# Substitutions in a nanobody against an HK97 gp10 family phage protein

The target was an HK97 gp10 family phage protein from Micromonosporaceae, or possibly one domain of it: MARTKITFKPGALERIGRQAVEQFNAKMQPVMDEVFEECSGRPVGEVKPVLARHWTAGGGKPIPEPQLTRWAELISGGQRIVLRNGG

The starting binder was a 122-residue nanobody: QVQLVESGGGLVQAGASLRLSCAASGSDDSRFVLAAGWYRQAPGKQRELVAAIITLSGTPNYADSVKGRFTISRDRAKNMVYLQMNSLKPEDTAVYYCNFLWPYFGRVEESWGQGTQVTVSS

Backbone model:
């Protein structure tokens, strides 16, 4: 997503954003674990709609491609998604 | 695409009050808003935090210079954020911008308004 360059005091927005993401990831990790338990090992085509639905129901923005498929492939292959703080 | 529109700015004398409003529109998006806040920028200075609410936190965050004078609040149902500014000082003169932070698969997306001018004369 393109943004106009914006000048901030150092650290203020990053601190608010980091705290908000930490709280959201803690909220959403159980949601992602539920998707894993429901769908691990199933074909990607079955995983994708479940993943997309649970993520948005938990408050996330719809996951764009190719990220939706990539995460669904991990779950289909038996890999648990662990949410980390992003930027 | 979310659009943010600020309103409520103006020219006032020191000691007066103003209430800023920010409406988020243009999205049929039930996403959990991570944080909403107000930032300000005076000419020749960097944009700085005024106040922010992290949705899951119980406590708003304020810049030290506005604590006790400004109050941030939200109407989540209408996707509105407000800033009540009391006991205004000339040092509060700036363009005030609202900001929403949105979750985006392990990261944060930002939405910003165009800004509303607040001018406080002595």

Numbering runs sequentially along each chain and follows no antibody scheme. The site centred on a helical stretch of the target presenting Leu13, Ile16, Ala20, Val21 and Phe24, a hydrophobic surface bordered by Gln19, Gln23 and Lys27. The binder covered it with its CDR loops and several framework residues. CDR1 and CDR3 also reached an adjoining target region running from Gly59 to Trp71.

All structures here were predicted, and every binding outcome was computed from them, with nothing measured. Each variant was built on the best design so far, the incumbent, and compared with it.

## Ile54→Lys

The binder was altered by Ile54→Lys, and its predicted grip on the target loosened greatly. In CDR2, Ile54 had rested against target Ile16, Gln19 and Ala20. With lysine, the complex could not be modelled reliably, so there were no new contacts to inspect. The likely difficulty was placing a charge against a largely nonpolar helix face.

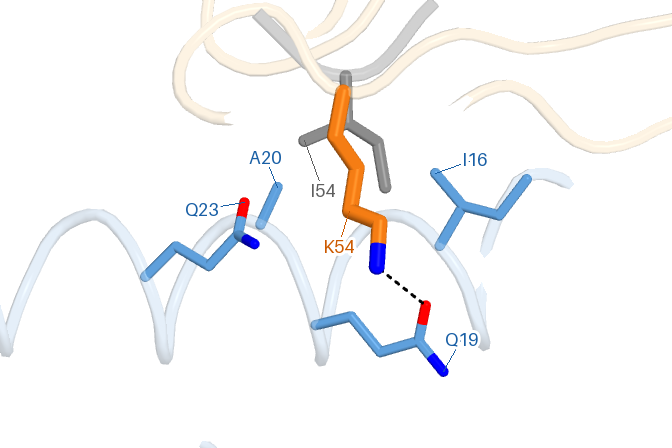
Ile54→Lys, with the old side chain in gray, the new one in orange, and target Ile16, Gln19, Ala20 and Gln23 in blue. These views use one predicted model apiece and draw its polar contacts as dashes; the text goes by what most predictions agree on, which may be fewer bonds.

## Phe105→Gly

With Phe105→Gly engineered into CDR3, the target was predicted to find the binder an essentially unchanged partner. The ring had lain against target Ile63 and Trp71, whereas glycine made a backbone hydrogen bond to target Gln67. The polar contact may have offset the lost packing. The starting design remained the incumbent.

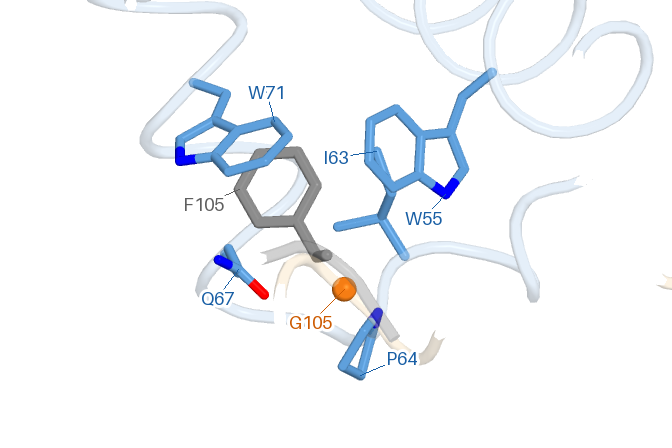
Phe105→Gly beside target Ile63, Gln67 and Trp71.

## Pro60→Thr

Pro60→Thr left computed affinity about as it was. Neither residue at this CDR2 position kept a lasting contact with the target. Elsewhere, binder Phe32 traded target Phe24 for Gly60 and Lys61, and binder Ser57 gained a hydrogen bond to target Gln23. These rearrangements brought no net benefit, and proline stayed.

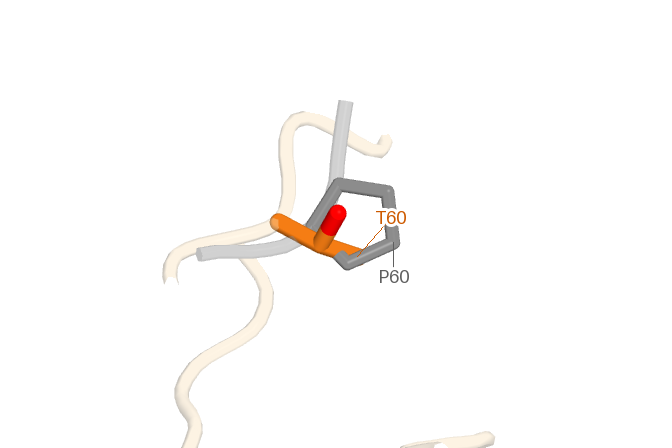
Pro60→Thr, with no target residue near enough to draw.

## Phe105→Leu

What Phe105→Leu did was keep predicted affinity roughly level. Leucine still met target Ile63 but lay against Pro64 and Gln67 in place of Trp71. Together with the glycine variant, this suggested that the aromatic ring was dispensable, although leucine was not adopted.

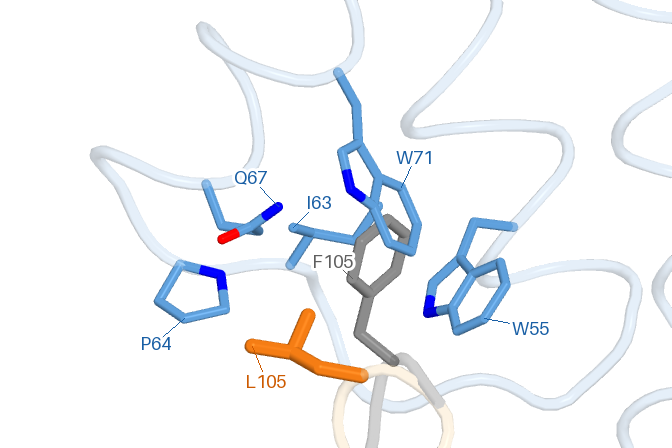
Phe105→Leu among target Ile63, Pro64, Gln67 and Trp71.

## Phe32→Trp

When Phe32→Trp was put into CDR1, modelled affinity held. Phenylalanine had bridged target Phe24 and Gly59, while the larger indole left Phe24 and extended along the target loop from Gly59 to Pro62. The salt bridge between binder Glu109 and target Lys61 also disappeared. Wider coverage of the loop perhaps only repaid these losses, and the incumbent stood.

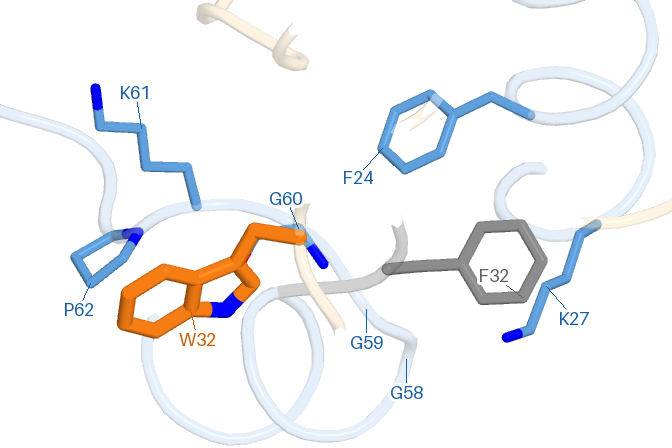
Phe32→Trp with target Phe24, Lys27 and the stretch from Gly58 to Pro62.

## Leu56→Phe

There was reason to expect that Leu56→Phe made binding neither stronger nor weaker. The CDR2 leucine had contacted target Gln23 and Lys27, and phenylalanine added Phe24. As the pose shifted, binder Phe32 left Phe24 and picked up target Gly60 and Lys61, binder Tyr39 reached target Ala12, and the Glu109 salt bridge broke. A larger hydrophobe seemed acceptable here, but it was not carried forward.

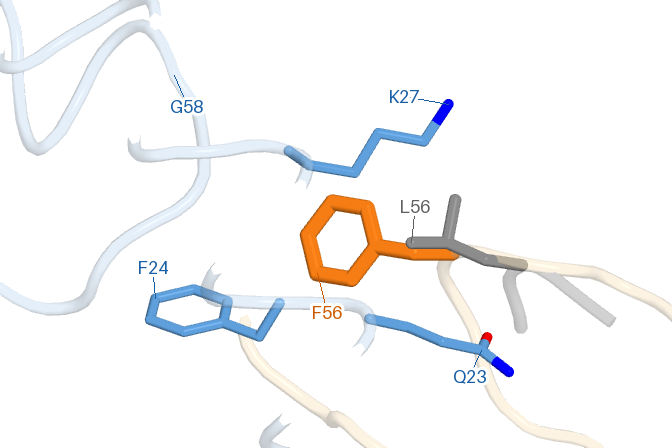
Leu56→Phe near target Gln23, Phe24 and Lys27.

## Pro103→Val

CDR3 was altered by Pro103→Val, and the binder's predicted grip tightened. Proline had touched target Phe24 and Gly60, whereas valine engaged the aromatic rings of target Phe8 and Phe24.

The binder also settled differently. Its Ser30 hydrogen-bonded to the backbone of target Pro62 and leaned on Pro64, while its Phe32 exchanged target Gly59 for Lys61. The Glu109 salt bridge was lost, so it was apparently not essential. Better hydrophobic packing, release of proline's backbone constraint, or both could explain the gain. This variant became the incumbent.

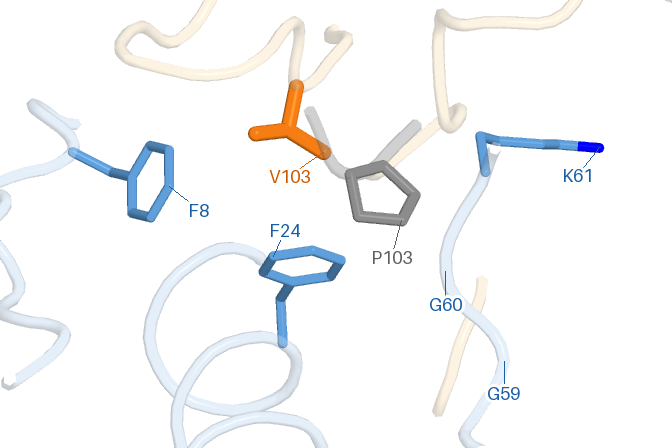
Pro103→Val with target Phe8, Phe24 and Gly59 to Lys61.

## Thr59→Asn

Given Thr59→Asn, the binder was expected to be much the same partner for the target. One small polar side chain replaced another in CDR2, and neither engaged the target consistently, which probably explains the indifference. Threonine was retained.

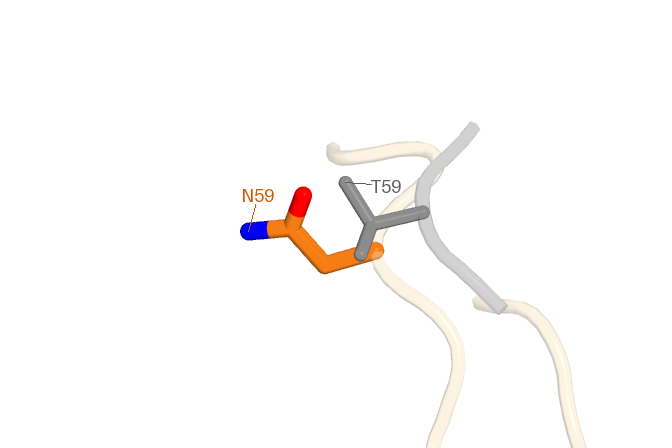
Thr59→Asn, with no target residue within drawing distance.

## Asp29→Tyr and Leu34→Phe

Together, Asp29→Tyr and Leu34→Phe in CDR1 weakened predicted affinity severely. Asp29 had only grazed target Lys61 and Pro62, while Leu34 sat directly on target Ala20 and Phe24. The variant yielded no trustworthy binding pose and was discarded. A rigid ring at position 34 might have crowded the helix, but neither substitution was tried alone, so the tyrosine could also have been responsible.

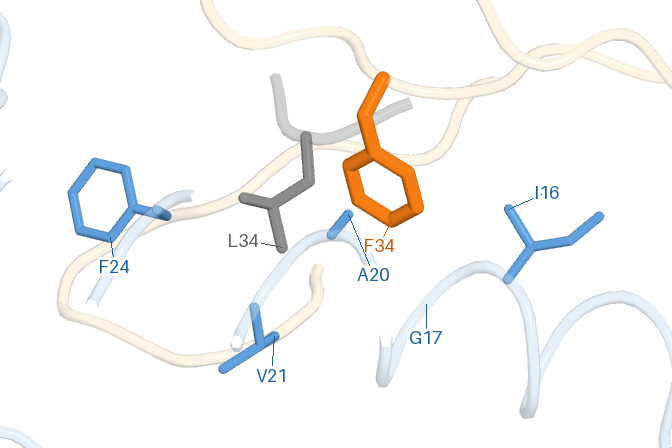
Leu34→Phe facing target Ile16, Ala20, Val21 and Phe24.

## Leu34→Val and Gly106→Ser

The effect of Leu34→Val with Gly106→Ser was to lower computed affinity. Valine still reached target Ala20 and Phe24. In CDR3, Gly106 had brushed target Thr7, Phe8 and Trp71, but serine held no persistent contact.

The pose moved, costing binder Ser30 its contacts with target Pro62 and Pro64 and separating binder Ile54 from target Ile16. In return, binder Ser57 gained a hydrogen bond to target Gln23, and binder Leu101 met target Leu13. Either the shorter side chain at 34 or the loss of glycine's flexibility could have caused the setback. Neither substitution was kept.

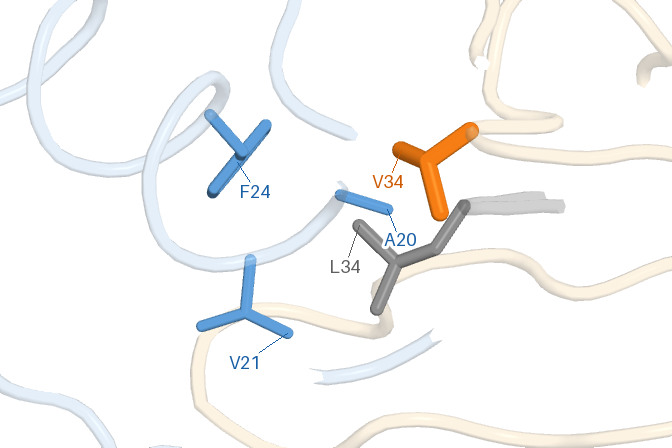
Leu34→Val opposite target Ala20, Val21 and Phe24.

## Phe105→Gly alongside Val103

When Phe105→Gly was put into the Val103 incumbent, predicted affinity rose. Phenylalanine had pressed against target Ile63, Pro64, Gln67 and Trp71, while glycine merely skimmed Phe8, Pro64, Gln67 and Trp71.

Thinner contacts do not themselves explain an improvement. Possibly glycine relieved crowding or strain in the pose that came with Val103. The same substitution had been neutral with Pro103, so its value depended on the surrounding loop. The new incumbent carried Val103 and Gly105.

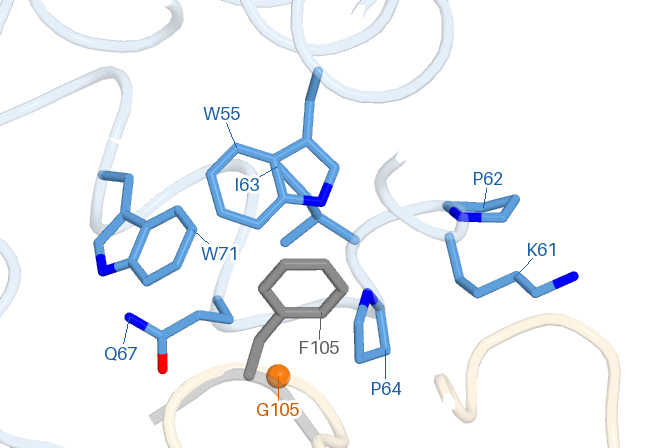
Phe105→Gly with target Trp55, Ile63, Pro64, Gln67 and Trp71.

## Arg107→Lys

Arg107→Lys could be expected to make binding neither stronger nor weaker. This CDR3 arginine had made only glancing contact with target Phe8, and lysine made none that lasted. With the charge conserved, little seemed to be at stake, and arginine stayed.

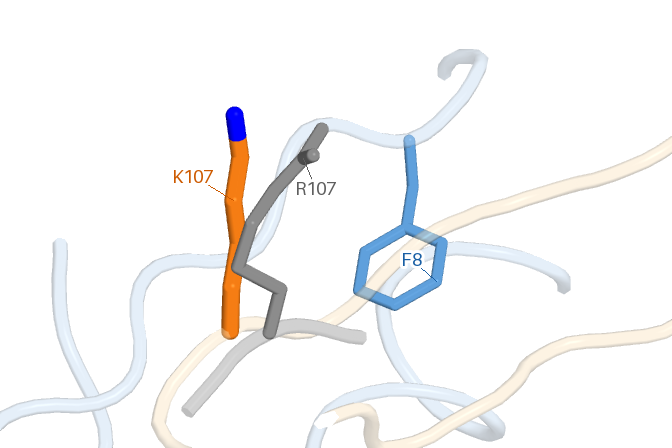
Arg107→Lys near target Phe8.

## Tyr104→Val

Altering CDR3 by Tyr104→Val kept the modelled grip about as it was. Both side chains rested on target Pro64, suggesting that a small hydrophobe could serve in place of the ring. Binder Ser30 lost its hydrogen bond to the backbone of target Pro62 without evident cost. The incumbent kept its tyrosine.

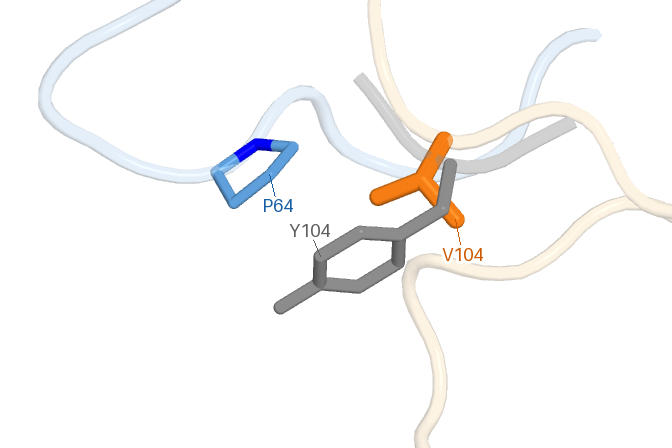
Tyr104→Val beside target Pro64.

## Leu101→Ile

With Leu101→Ile built into CDR3, the target was predicted to find an equivalent partner. Each isomer only just reached target Gly17, so moving the branch point apparently did nothing to improve the fit. The substitution was set aside.

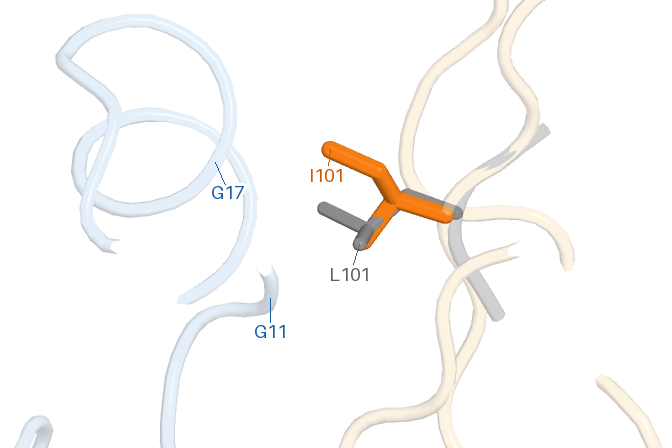
Leu101→Ile with target Gly11 and Gly17.

## Asp29→Ser

Asp29→Ser left predicted affinity essentially untouched. Serine, like aspartate, lay at the fringe of target Lys61 and Pro62. Removing the negative charge made no clear difference, which argued against an important attraction to that lysine. The incumbent was unchanged.

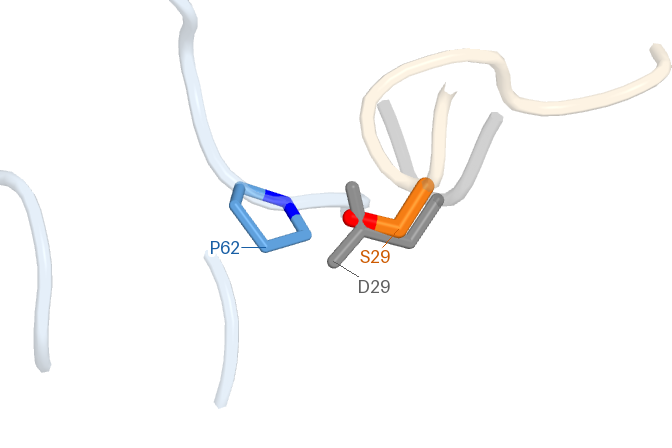
Asp29→Ser next to target Pro62.

## Leu101→Asn

What Leu101→Asn did was hold computed affinity steady. Leucine's faint contact with target Gly17 gave way to faint contacts with Gly11 and Leu13. Tolerance of a polar amide implied that leucine had been contributing little hydrophobic burial, but asparagine offered no advantage and was dropped.

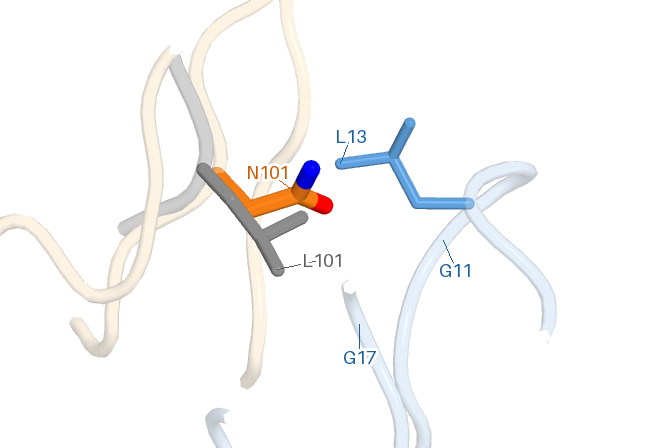
Leu101→Asn near target Gly11, Leu13 and Gly17.

## Leu101→His and Val103→Tyr

When Leu101→His and Val103→Tyr went in together, predicted affinity rose. Histidine settled against target Leu13 and Gly17, where leucine had scarcely reached Gly17. Tyrosine kept valine's contact with target Phe24, gave up Phe8 and added Val21 and Trp55.

Binder Leu34 and Val108 also closed onto target Val21, and binder Ser57 gained a hydrogen bond to target Gln23. Meanwhile Val108 left target Phe8 and Lys9, and binder Glu110 lost its hydrogen bond to the backbone of target Ala12. The rings plausibly filled space along the helix better than their predecessors, though the gain could be assigned only to the pair. Both entered the incumbent.

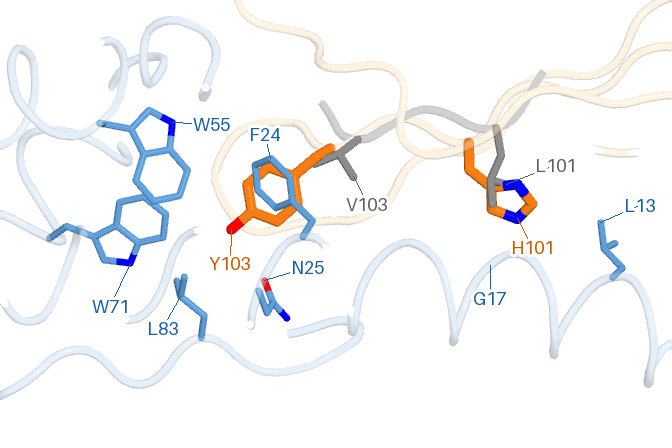
Val103→Tyr and Leu101→His with target Leu13, Gly17, Phe24 and Trp55.

## Leu56→Gln

There was reason to expect that Leu56→Gln made binding much weaker. Leucine had nestled against target Gln23, Phe24 and Lys27. Glutamine hardly engaged them, and neighbouring binder Ser57 lost its backbone hydrogen bond to Gln23. Since phenylalanine had been tolerated earlier, the position probably needed a nonpolar group to cover the Phe24 ring and the aliphatic stems of Gln23 and Lys27. Leucine was retained.

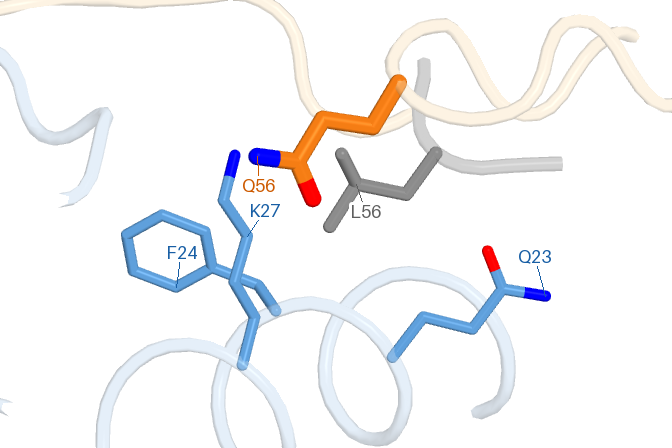
Leu56→Gln against target Gln23, Phe24 and Lys27.

## The design with Leu101→His, Pro103→Tyr and Phe105→Gly

The best design overall had this sequence: QVQLVESGGGLVQAGASLRLSCAASGSDDSRFVLAAGWYRQAPGKQRELVAAIITLSGTPNYADSVKGRFTISRDRAKNMVYLQMNSLKPEDTAVYYCNFHWYYGGRVEESWGQGTQVTVSS

It differed from the start only in CDR3, at His101, Tyr103 (reached by way of valine) and Gly105. Its predicted binding was far better than that of the starting nanobody, and its interface was modelled with confidence.

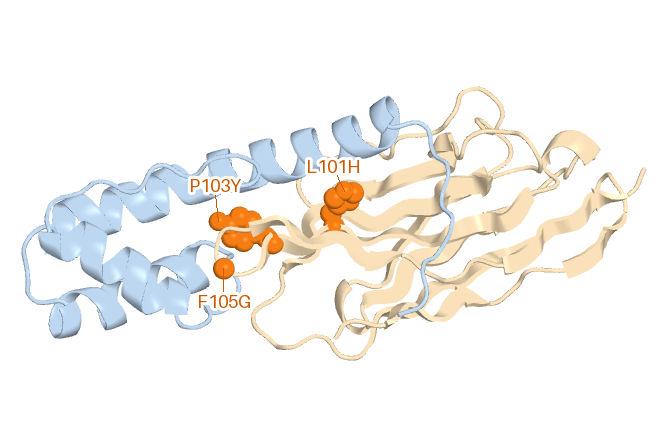
The whole final complex, with the target in pale blue, the binder in pale orange and the side chains that differ from the start as orange spheres.

## What this target wants from a binder

The predictions favored close, mostly nonpolar coverage of the target helix. Binder Ile54 covered target Ile16, Gln19 and Ala20, binder Leu34 covered Ala20, Val21 and Phe24, and binder position 56 accepted leucine or phenylalanine beside target Gln23 and Lys27. An aromatic residue at binder position 32 reached the adjoining loop, and binder Ser57 hydrogen-bonded to target Gln23. Framework Tyr39 and Trp112 lay on target Leu13, although they were never varied.

In CDR3, the favored arrangement paired histidine at 101, facing target Leu13 and Gly17, with tyrosine at 103, facing target Val21, Phe24 and Trp55. Glycine at 105 helped once valine had replaced Pro103, so a neutral substitution can deserve another try after its neighbours change.

The predictions argued most clearly against lysine at binder position 54 and glutamine at 56, and by inference against other charged or polar groups there. Leucine remained the safest choice at 34, though its replacements were tried only alongside other substitutions. Modest changes at peripheral binder positions 29, 59, 60 and 107 offered no predicted gain.